# Redesigning a nanobody against SecB

The target was the protein-export protein SecB from Azotobacter vinelandii.

Target sequence: MTEQASNGAAQDGQNAQFSLQRIYVRDLSFEAPKAPEIFRQDWKPSVQLDLNTRQKALDGGDFYEVVLSLSVTVKTGEEVAFIAEVQQAGIFLIKGLDAEAMGHTLGAFCPSLLFPYAREALDNLVVRGSFPALMLAPVNFDVLYAQELARMQAEGQASGTVQ

Starting nanobody, numbered sequentially along the chain: EVQLVESGGGLVQPGGSLTLSCAASGFTISDYIMAWYRQAPGKKRELVAYINTAGTPEYMKSVKGRFTISRDNAKNSVYLQMNSLRAEDTAVYYCAAKKGFFSDFYWGQGTLVTVSS

Predicted starting complex, target first:
């Protein structure tokens, strides 16, 4: 038991279980399409970060692969300096959670455990490309998860059209 | 061409059951979160249920215990089993898909369900 998931959600034997089994990179890529000329440009970076998650049940549902995808595009001025991407994965053993707790664990908690590894992988790629380190800010996955659930529940609402 | 095509709507009496189907083409649903939304006449479209890529379902309170969402990746299809139907379940039901939890949905055309005696 790694957190308060034990209250009310557990069934037989109060045996909610959570165990990280493996962490690995599924995909890692780096492109510097304007090298070597880009290195003579002034360094005035703008950073675009795209983040997403997905999950896959394994072996009848007790084991799950969770994948955190980070994609970073950095421009200096109008030029793309580089594009760096990682798919950071983990295999988790998760038992004894009801559907709501399972959804939150897979959608927020597991990605939060994977993020430091994904950040390090991206930072290493960027330095290997001879660019300044990114220093990605921490991400609050609980907040992101809750915001997306709220957005999904509001998705049927008309977006702001002029009245 | 990416399409989501709903079917199985119709007229049913209160307390009855229907199964809605959503067939996807132009992409494989295995990497997609799949959802059902509904829009009653004169109301805003609302989420009914979704199922993540691991097969974990979530339901809105109004349908929990009565509706079941499922996915069949081999048939590239998603289903909504609706039981114990009520007049307030009358709506156009839309299938929706998104790749990754934080993406926007792609929408189907909808299928009408009418619950009346």
């Amino acid at each position: 038991m790694t957190e308060q998931a034990s209250n009310g959600a557990a069934q037989d034997g109060q045996n909610a279980q959570f165990s990280l089994q493996r962490i690995y990179v599924r995909d890692l890529s780096f492109e510097a399409p304007k090298a070597p000329e880009i290195f003579r440009q002034d360094w005035k970076p703008s950073v675009q970060l795209d983040l997403n998650t997905r999950q896959k049940a394994l072996d009848g549902g007790d084991f799950y692969e969770v994948v955190l995808s980070l994609s970073v595009t950095v421009k200096t001025g109008e030029e793309v300096a580089f594009i760096a991407e990682v798919q950071q994965a983990g295999i988790f053993l998760i038992k004894g959670l009801d559907a709501e707790a399972m959804g939150h664990t897979l959608g927020a908690f597991c990605p939060s455990l994977l993020f430091p590894y994904a950040r390090e992988a991206l930072d290493n790629l960027v330095v290997r490309g001879s660019f300044p380190a990114l220093m990605l800010a921490p991400v609050n996955f609980d907040v992101l998860y809750a915001q997306e659930l709220a957005r999904m529940q509001a998705e049927g609402q008309a977006s702001g059209t002029v009245q | 061409e990416v399409q989501l095509v709903e079917s199985g709507g119709g007229l049913v009496q209160p307390g009855g059951s229907l199964t809605l189907s959503c067939a996807a083409s132009g992409f494989t649903i295995s990497d997609y979160i799949m959802a059902w939304y509904r829009q009653a006449p004169g109301k805003k479209r609302e989420l009914v249920a979704y199922i993540n890529t691991a097969g974990t379902p979530e339901y809105m309170k109004s349908v929990k215990g009565r509706f079941t969402i499922s996915r069949d990746n081999a048939k590239n299809s998603v289903y909504l089993q609706m039981n114990s139907l009520r007049a307030e379940d009358t709506a156009v039901y839309y299938c929706a898909a998104k790749k990754g939890f934080f993406s926007d949905f792609y929408w189907g055309q909808g299928t009408l369900v009418t619950v009346s005696s």

All structures and changes in binding were computed rather than measured.

## CDR2 and the tip of CDR3

The A54N, F101M variant showed greatly reduced predicted binding. In CDR3, methionine kept the backbone hydrogen bonds to SecB's strand at N52 and T53 but lost the ring's contact with SecB's M152. In CDR2, alanine had nestled against target Q55, K56 and Y64, whereas the polar asparagine only grazed that area. The starting nanobody remained the baseline.

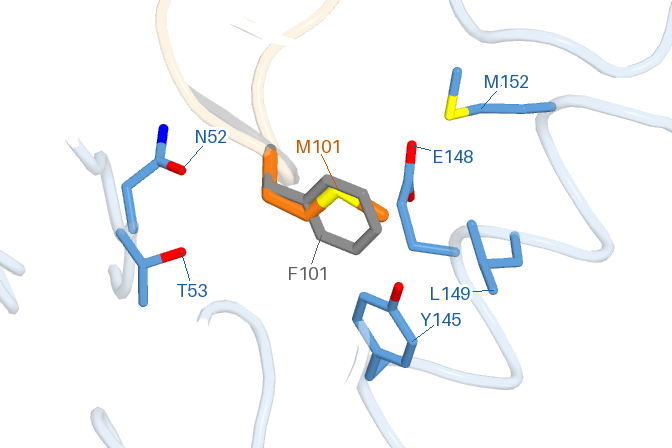
F101M beside SecB's N52, T53, Y145 and M152, with the old side chain gray, the new one orange and target residues blue. Dashes in these pictures mark polar contacts in a single prediction; the text follows the consensus of the predictions, so the two can differ.

With A54F and S103Y, the binder was predicted to grip SecB better. The new phenylalanine reached target M102, G103 and L106, plausibly burying more hydrophobic surface. The tyrosine traded serine's hydrogen bonds for packing against target N52, and the pose shifted. Either substitution could have contributed, and both entered the baseline.

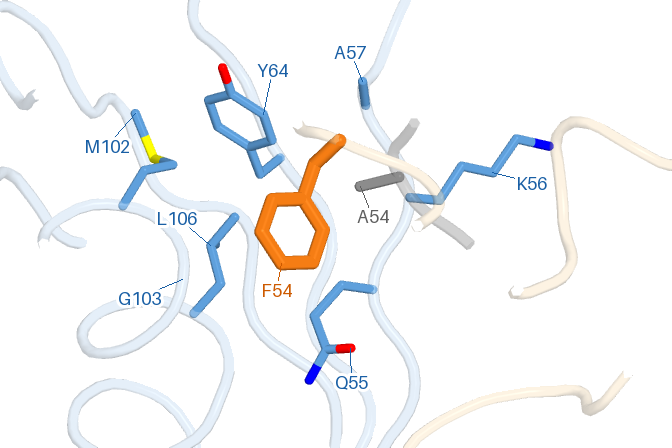
A54F near SecB's Q55, Y64, M102, G103 and L106.

## CDR3 along the target's strand

F102G with Y103Q severely hindered modelled binding. The binder's F102 had bridged SecB's strand (L51 to T53) and helix (L144, E148), which glycine has no side chain to do. Glutamine also replaced the ring lying on target N52, and no reliable pose emerged.

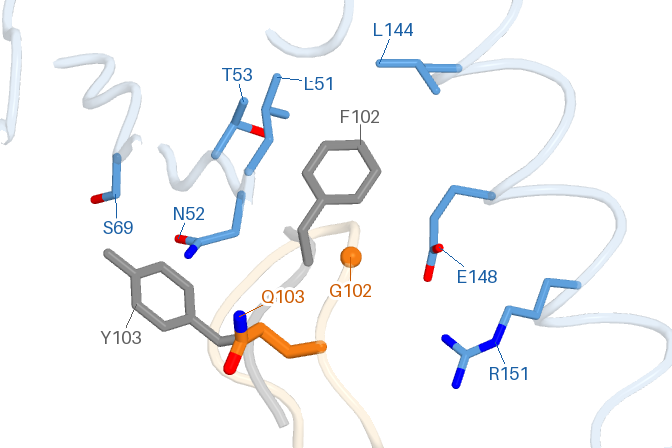
F102G and Y103Q near SecB's L51, N52, L144 and E148.

The E58Q, K99D, F105W variant showed much weaker predicted binding. Aspartate turned a like-charge encounter with target R54 into a salt bridge, tryptophan lay against target M152 and E155, and glutamine brushed target A99. These contacts do not explain the drop, although the pose moved and the binder's D31 lost its salt bridge to SecB's K56.

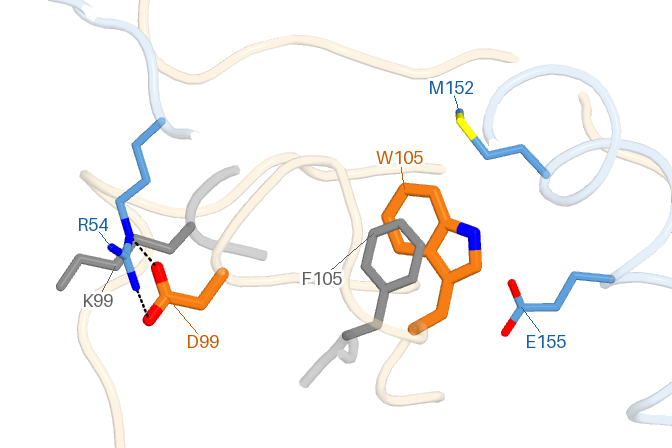
F105W and K99D with SecB's R54, M152 and E155.

With E58Q and Y103R, the predicted grip was probably worse. Glutamine hydrogen-bonded to the backbone of target A99, and arginine added a salt bridge to target D50 while still touching N52. Losses in the shifted pose may have outweighed these gains, including the contact between the binder's F54 and SecB's M102.

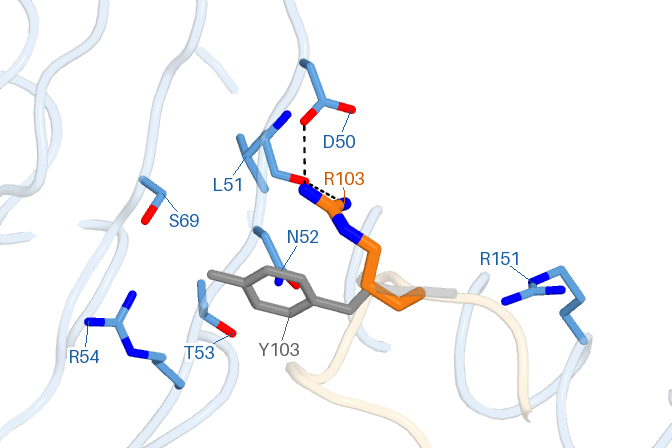
Y103R beside SecB's D50, L51, N52 and R151.

K99E with F102R sharply hindered computed binding. The binder's K99 had sat by target R54, and its F102 against target L51 and L144. Arginine is a poor match for those leucines, but without a trustworthy pose that explanation stayed tentative.

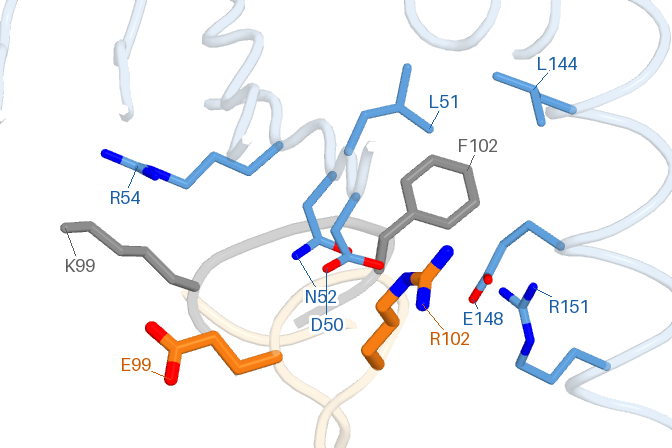
F102R and K99E near SecB's L51, R54, L144 and E148.

The F101T, F102W variant showed far poorer predicted binding. Threonine removed the ring that had rested on target Y145 and E148, while tryptophan enlarged the neighbouring one. The binder could not be placed reliably, suggesting that extra bulk at one position could not replace a ring at the other.

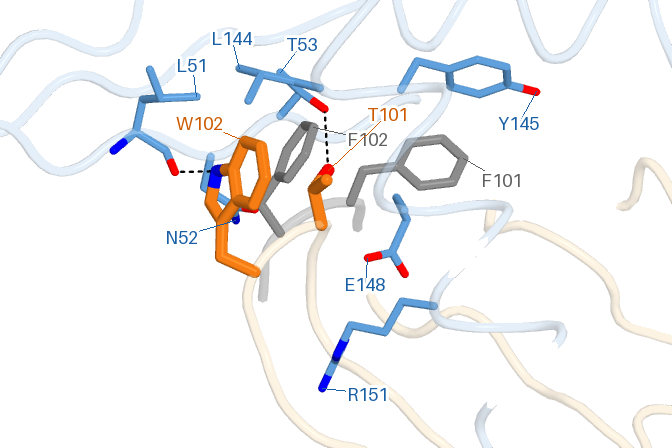
F102W and F101T with SecB's L51, L144, Y145 and E148.

## The CDR2 patch and the length of CDR3

With F54A, K99D and F105W, the binder was expected to grip far worse. Alanine kept target Q55 and Y64 but gave up M102, G103 and L106. In a shifted pose, aspartate again paired with target R54 and tryptophan covered M152. Both designs containing K99D and F105W had now fared badly, though neither separated the two.

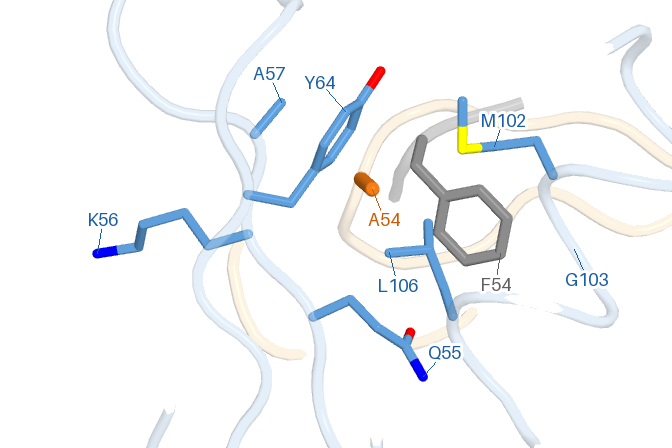
F54A near SecB's Q55, Y64, M102 and L106.

G100V with F101Q greatly hindered predicted binding. Glycine had only skimmed target T53 and R54, while phenylalanine had pressed against Y145 and E148. No dependable pose remained, perhaps because valine restricted the loop's backbone or because glutamine could not match the ring's packing.

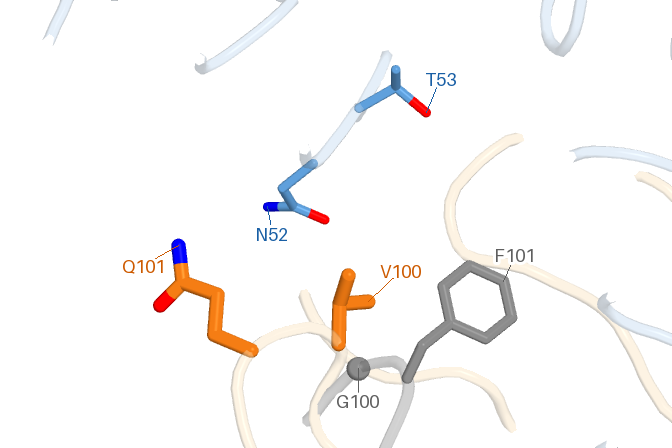
F101Q and G100V by SecB's N52 and T53, with the old binder laid onto the new pose.

The I33V, F54Y variant showed much lower modelled binding. In CDR1, valine lost isoleucine's faint contact with target M152. Tyrosine held on to target Q55, Y64 and L106 but left M102 and G103. Its hydroxyl may have suited that hydrophobic patch poorly, but such modest changes do not clearly explain so large a fall.

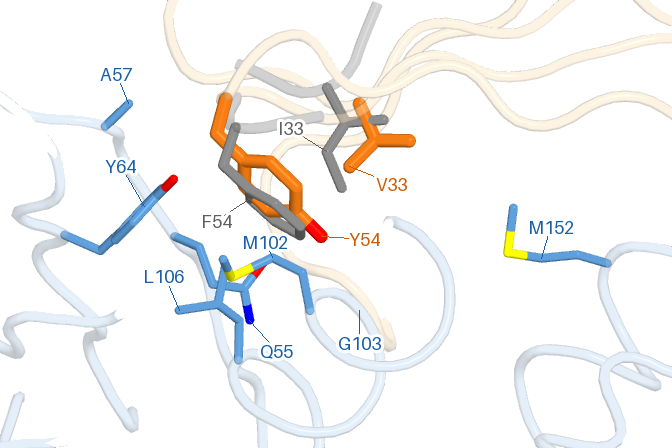
F54Y and I33V with SecB's Y64, M102, L106 and M152.

With F102G and Y103S, the computed grip was far worse. The rings contacting target L51, N52 and L144 were gone, and no convincing pose appeared. Since the starting nanobody had docked with serine at 103, losing F102 was the likelier cause.

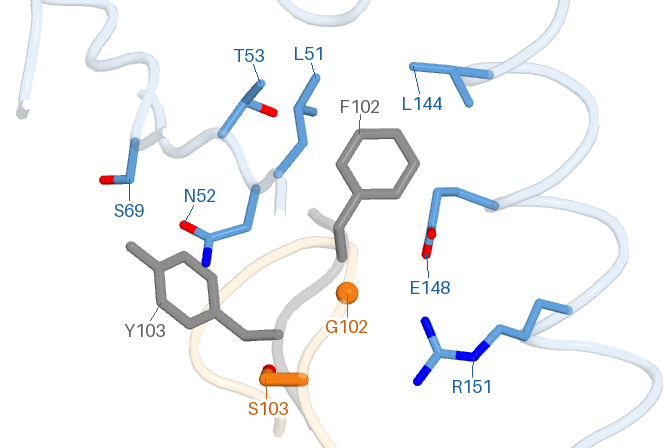
F102G and Y103S near SecB's L51, N52, L144 and E148.

G100S with Y103R strongly hindered predicted binding. Serine gained a hydrogen bond to the backbone of target T53, but the pose moved. Where tyrosine had rested on target N52, arginine ended up near target R151, whose positive charge probably repelled it. The binder's F54 also slipped off SecB's Y64 and M102.

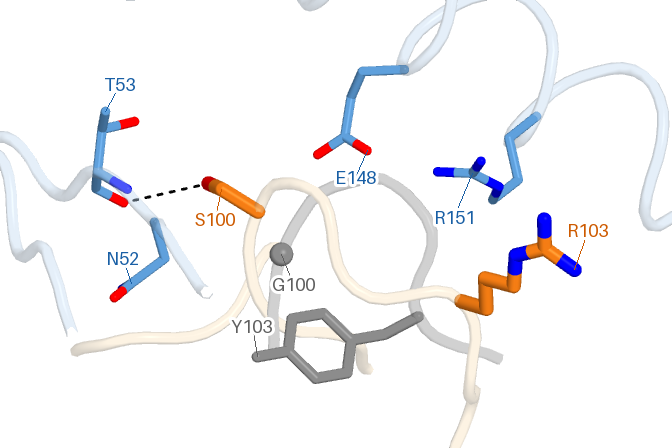
Y103R and G100S by SecB's N52, T53, E148 and R151, with the old binder laid onto the new pose.

## Strand charges and the helix beside CDR2

The T56I, K99D, Y103R variant showed slightly improved predicted binding. Isoleucine packed against target A99 and M102, where threonine had hardly reached. Aspartate replaced the like-charge pairing at target R54 with a salt bridge, and arginine formed another with target D50. The pose shifted, and the binder's D104 paired with SecB's R151. Matching these charges plausibly helped, but K99D and Y103R had each appeared in poorer designs, so context seemed to matter. All three substitutions joined the baseline.

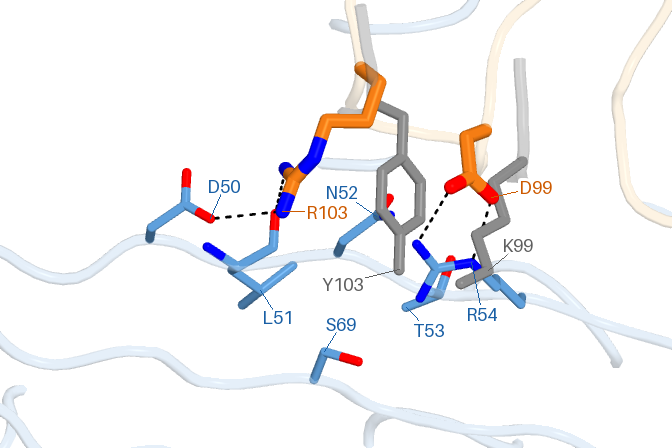
Y103R and K99D beside SecB's D50, N52 and R54.

With F54A and E58Q, the binder was predicted to grip slightly better. Alanine surrendered target M102 and L106 but gained a backbone-to-backbone hydrogen bond with Q55, perhaps because a small side chain let CDR2 settle closer. Glutamine bonded to the backbone of target A99, which glutamate had only grazed. Both substitutions were carried forward, though each had earlier been part of a losing combination.

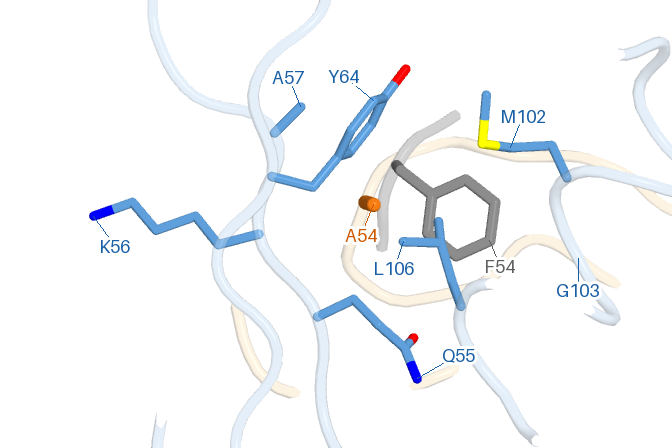
F54A with SecB's Q55, K56, Y64, M102 and L106.

## Between the strand and the helices

A54S with F102M hindered modelled binding. Serine hydrogen-bonded to target Q55 but lost alanine's backbone pairing there. Methionine still reached target L51 and L144 but not N52, T53 or E148, suggesting that a flexible chain filled this site less well than a flat ring.

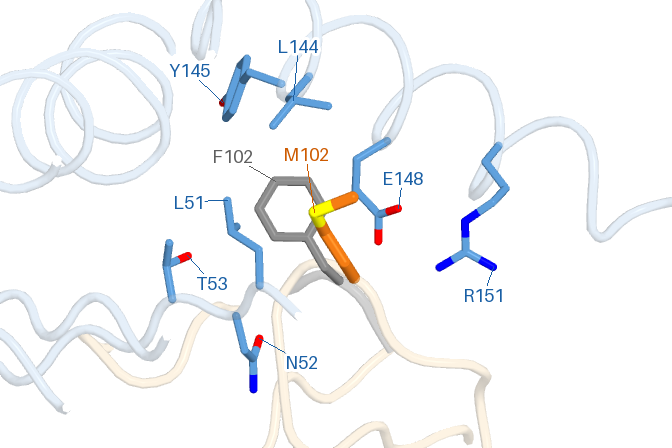
F102M among SecB's L51, N52, T53, L144 and E148.

The F102G, F105L variant showed reduced predicted binding. Glycine lost the packing between SecB's strand and helix, and leucine did not maintain phenylalanine's contact with target M152. The salt bridge from the binder's K98 to SecB's E148 disappeared too.

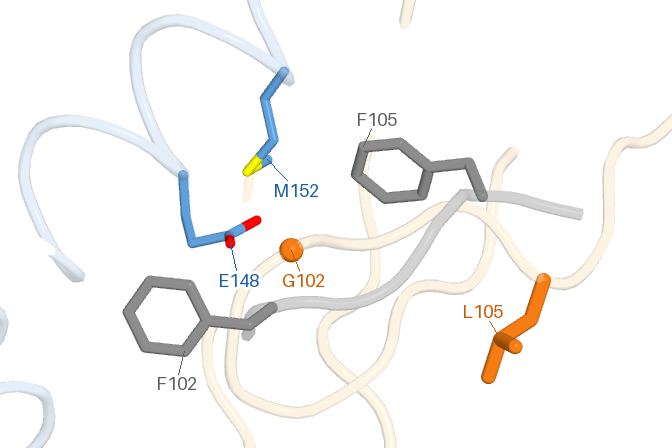
F102G and F105L by SecB's E148 and M152, with the old binder laid onto the new pose.

## The edges of the interface

With Q58H and Y106N, the expected grip was about the same. Histidine lost the hydrogen bond to target A99, hinting that this bond was dispensable, and the binder's position 106 made no steady contact before or after. The baseline was kept.

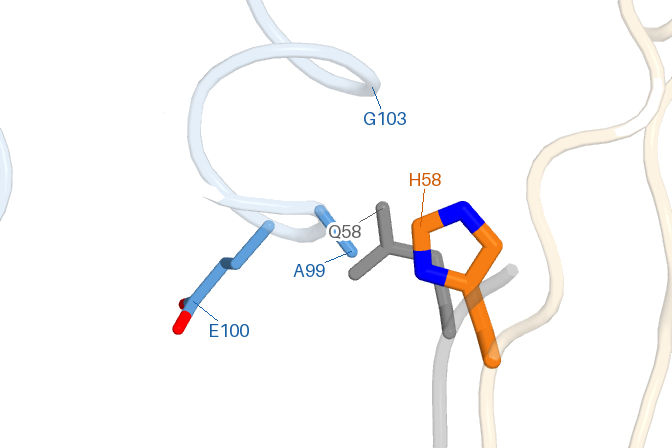
Q58H near SecB's A99, E100 and G103.

D31Y with D104H badly hindered predicted binding. Tyrosine lay against target R54, which aspartate had only brushed, but histidine gave up the salt bridge to target R151. The binder's F101 also lost its backbone bond to SecB's T53 and its packing on Y145 and L149, so the damage may have spread into the core.

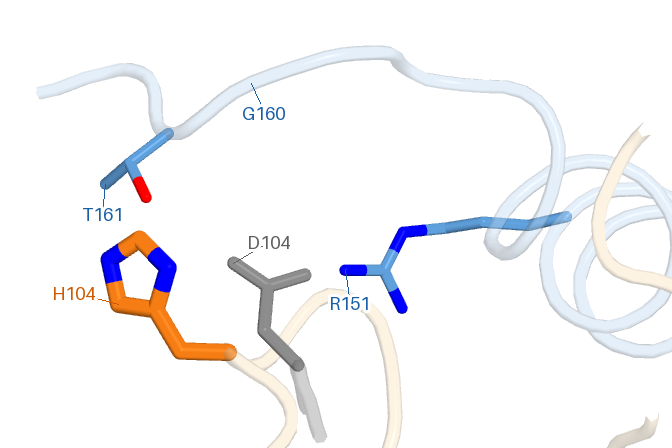
D104H with SecB's R151, G160 and T161.

## What SecB wants from a binder

The best design overall carried T56I, E58Q, K99D and S103R, with position 54 back at alanine. Its predicted binding was far better than the starting nanobody's, and its interface was modelled with confidence.

Final sequence: EVQLVESGGGLVQPGGSLTLSCAASGFTISDYIMAWYRQAPGKKRELVAYINTAGIPQYMKSVKGRFTISRDNAKNSVYLQMNSLRAEDTAVYYCAAKDGFFRDFYWGQGTLVTVSS

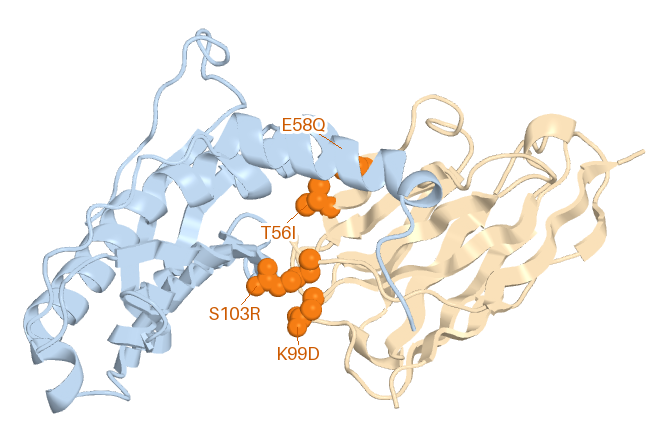
The final complex, with SecB pale blue, the binder pale orange and side chains that differ from the start as orange spheres.

The predictions favored phenylalanines at binder positions 101 and 102, with their backbones bonded to SecB's strand and their rings against its L144 to M152 helix. Every design that replaced either one, or the adjacent G100, fared worse, although always alongside another substitution.

Around that core, they favored complementary charges: the binder's K98, D99, R103 and D104 facing SecB's E148, R54, D50 and R151, respectively. In CDR2, the preferred combination was a small A54, a hydrophobic I56 and a neutral, polar residue at 58, though phenylalanine at 54 had suited an earlier baseline. The binder's Y37, L47, Y50 and F105 completed the interface around SecB's M152.

The predictions argued against shrinking, enlarging or charging the central rings, and more tentatively against replacing the binder's D104 or F105. They also favored judging substitutions in combination, since an attractive new salt bridge often came with a shifted pose and lost contacts elsewhere.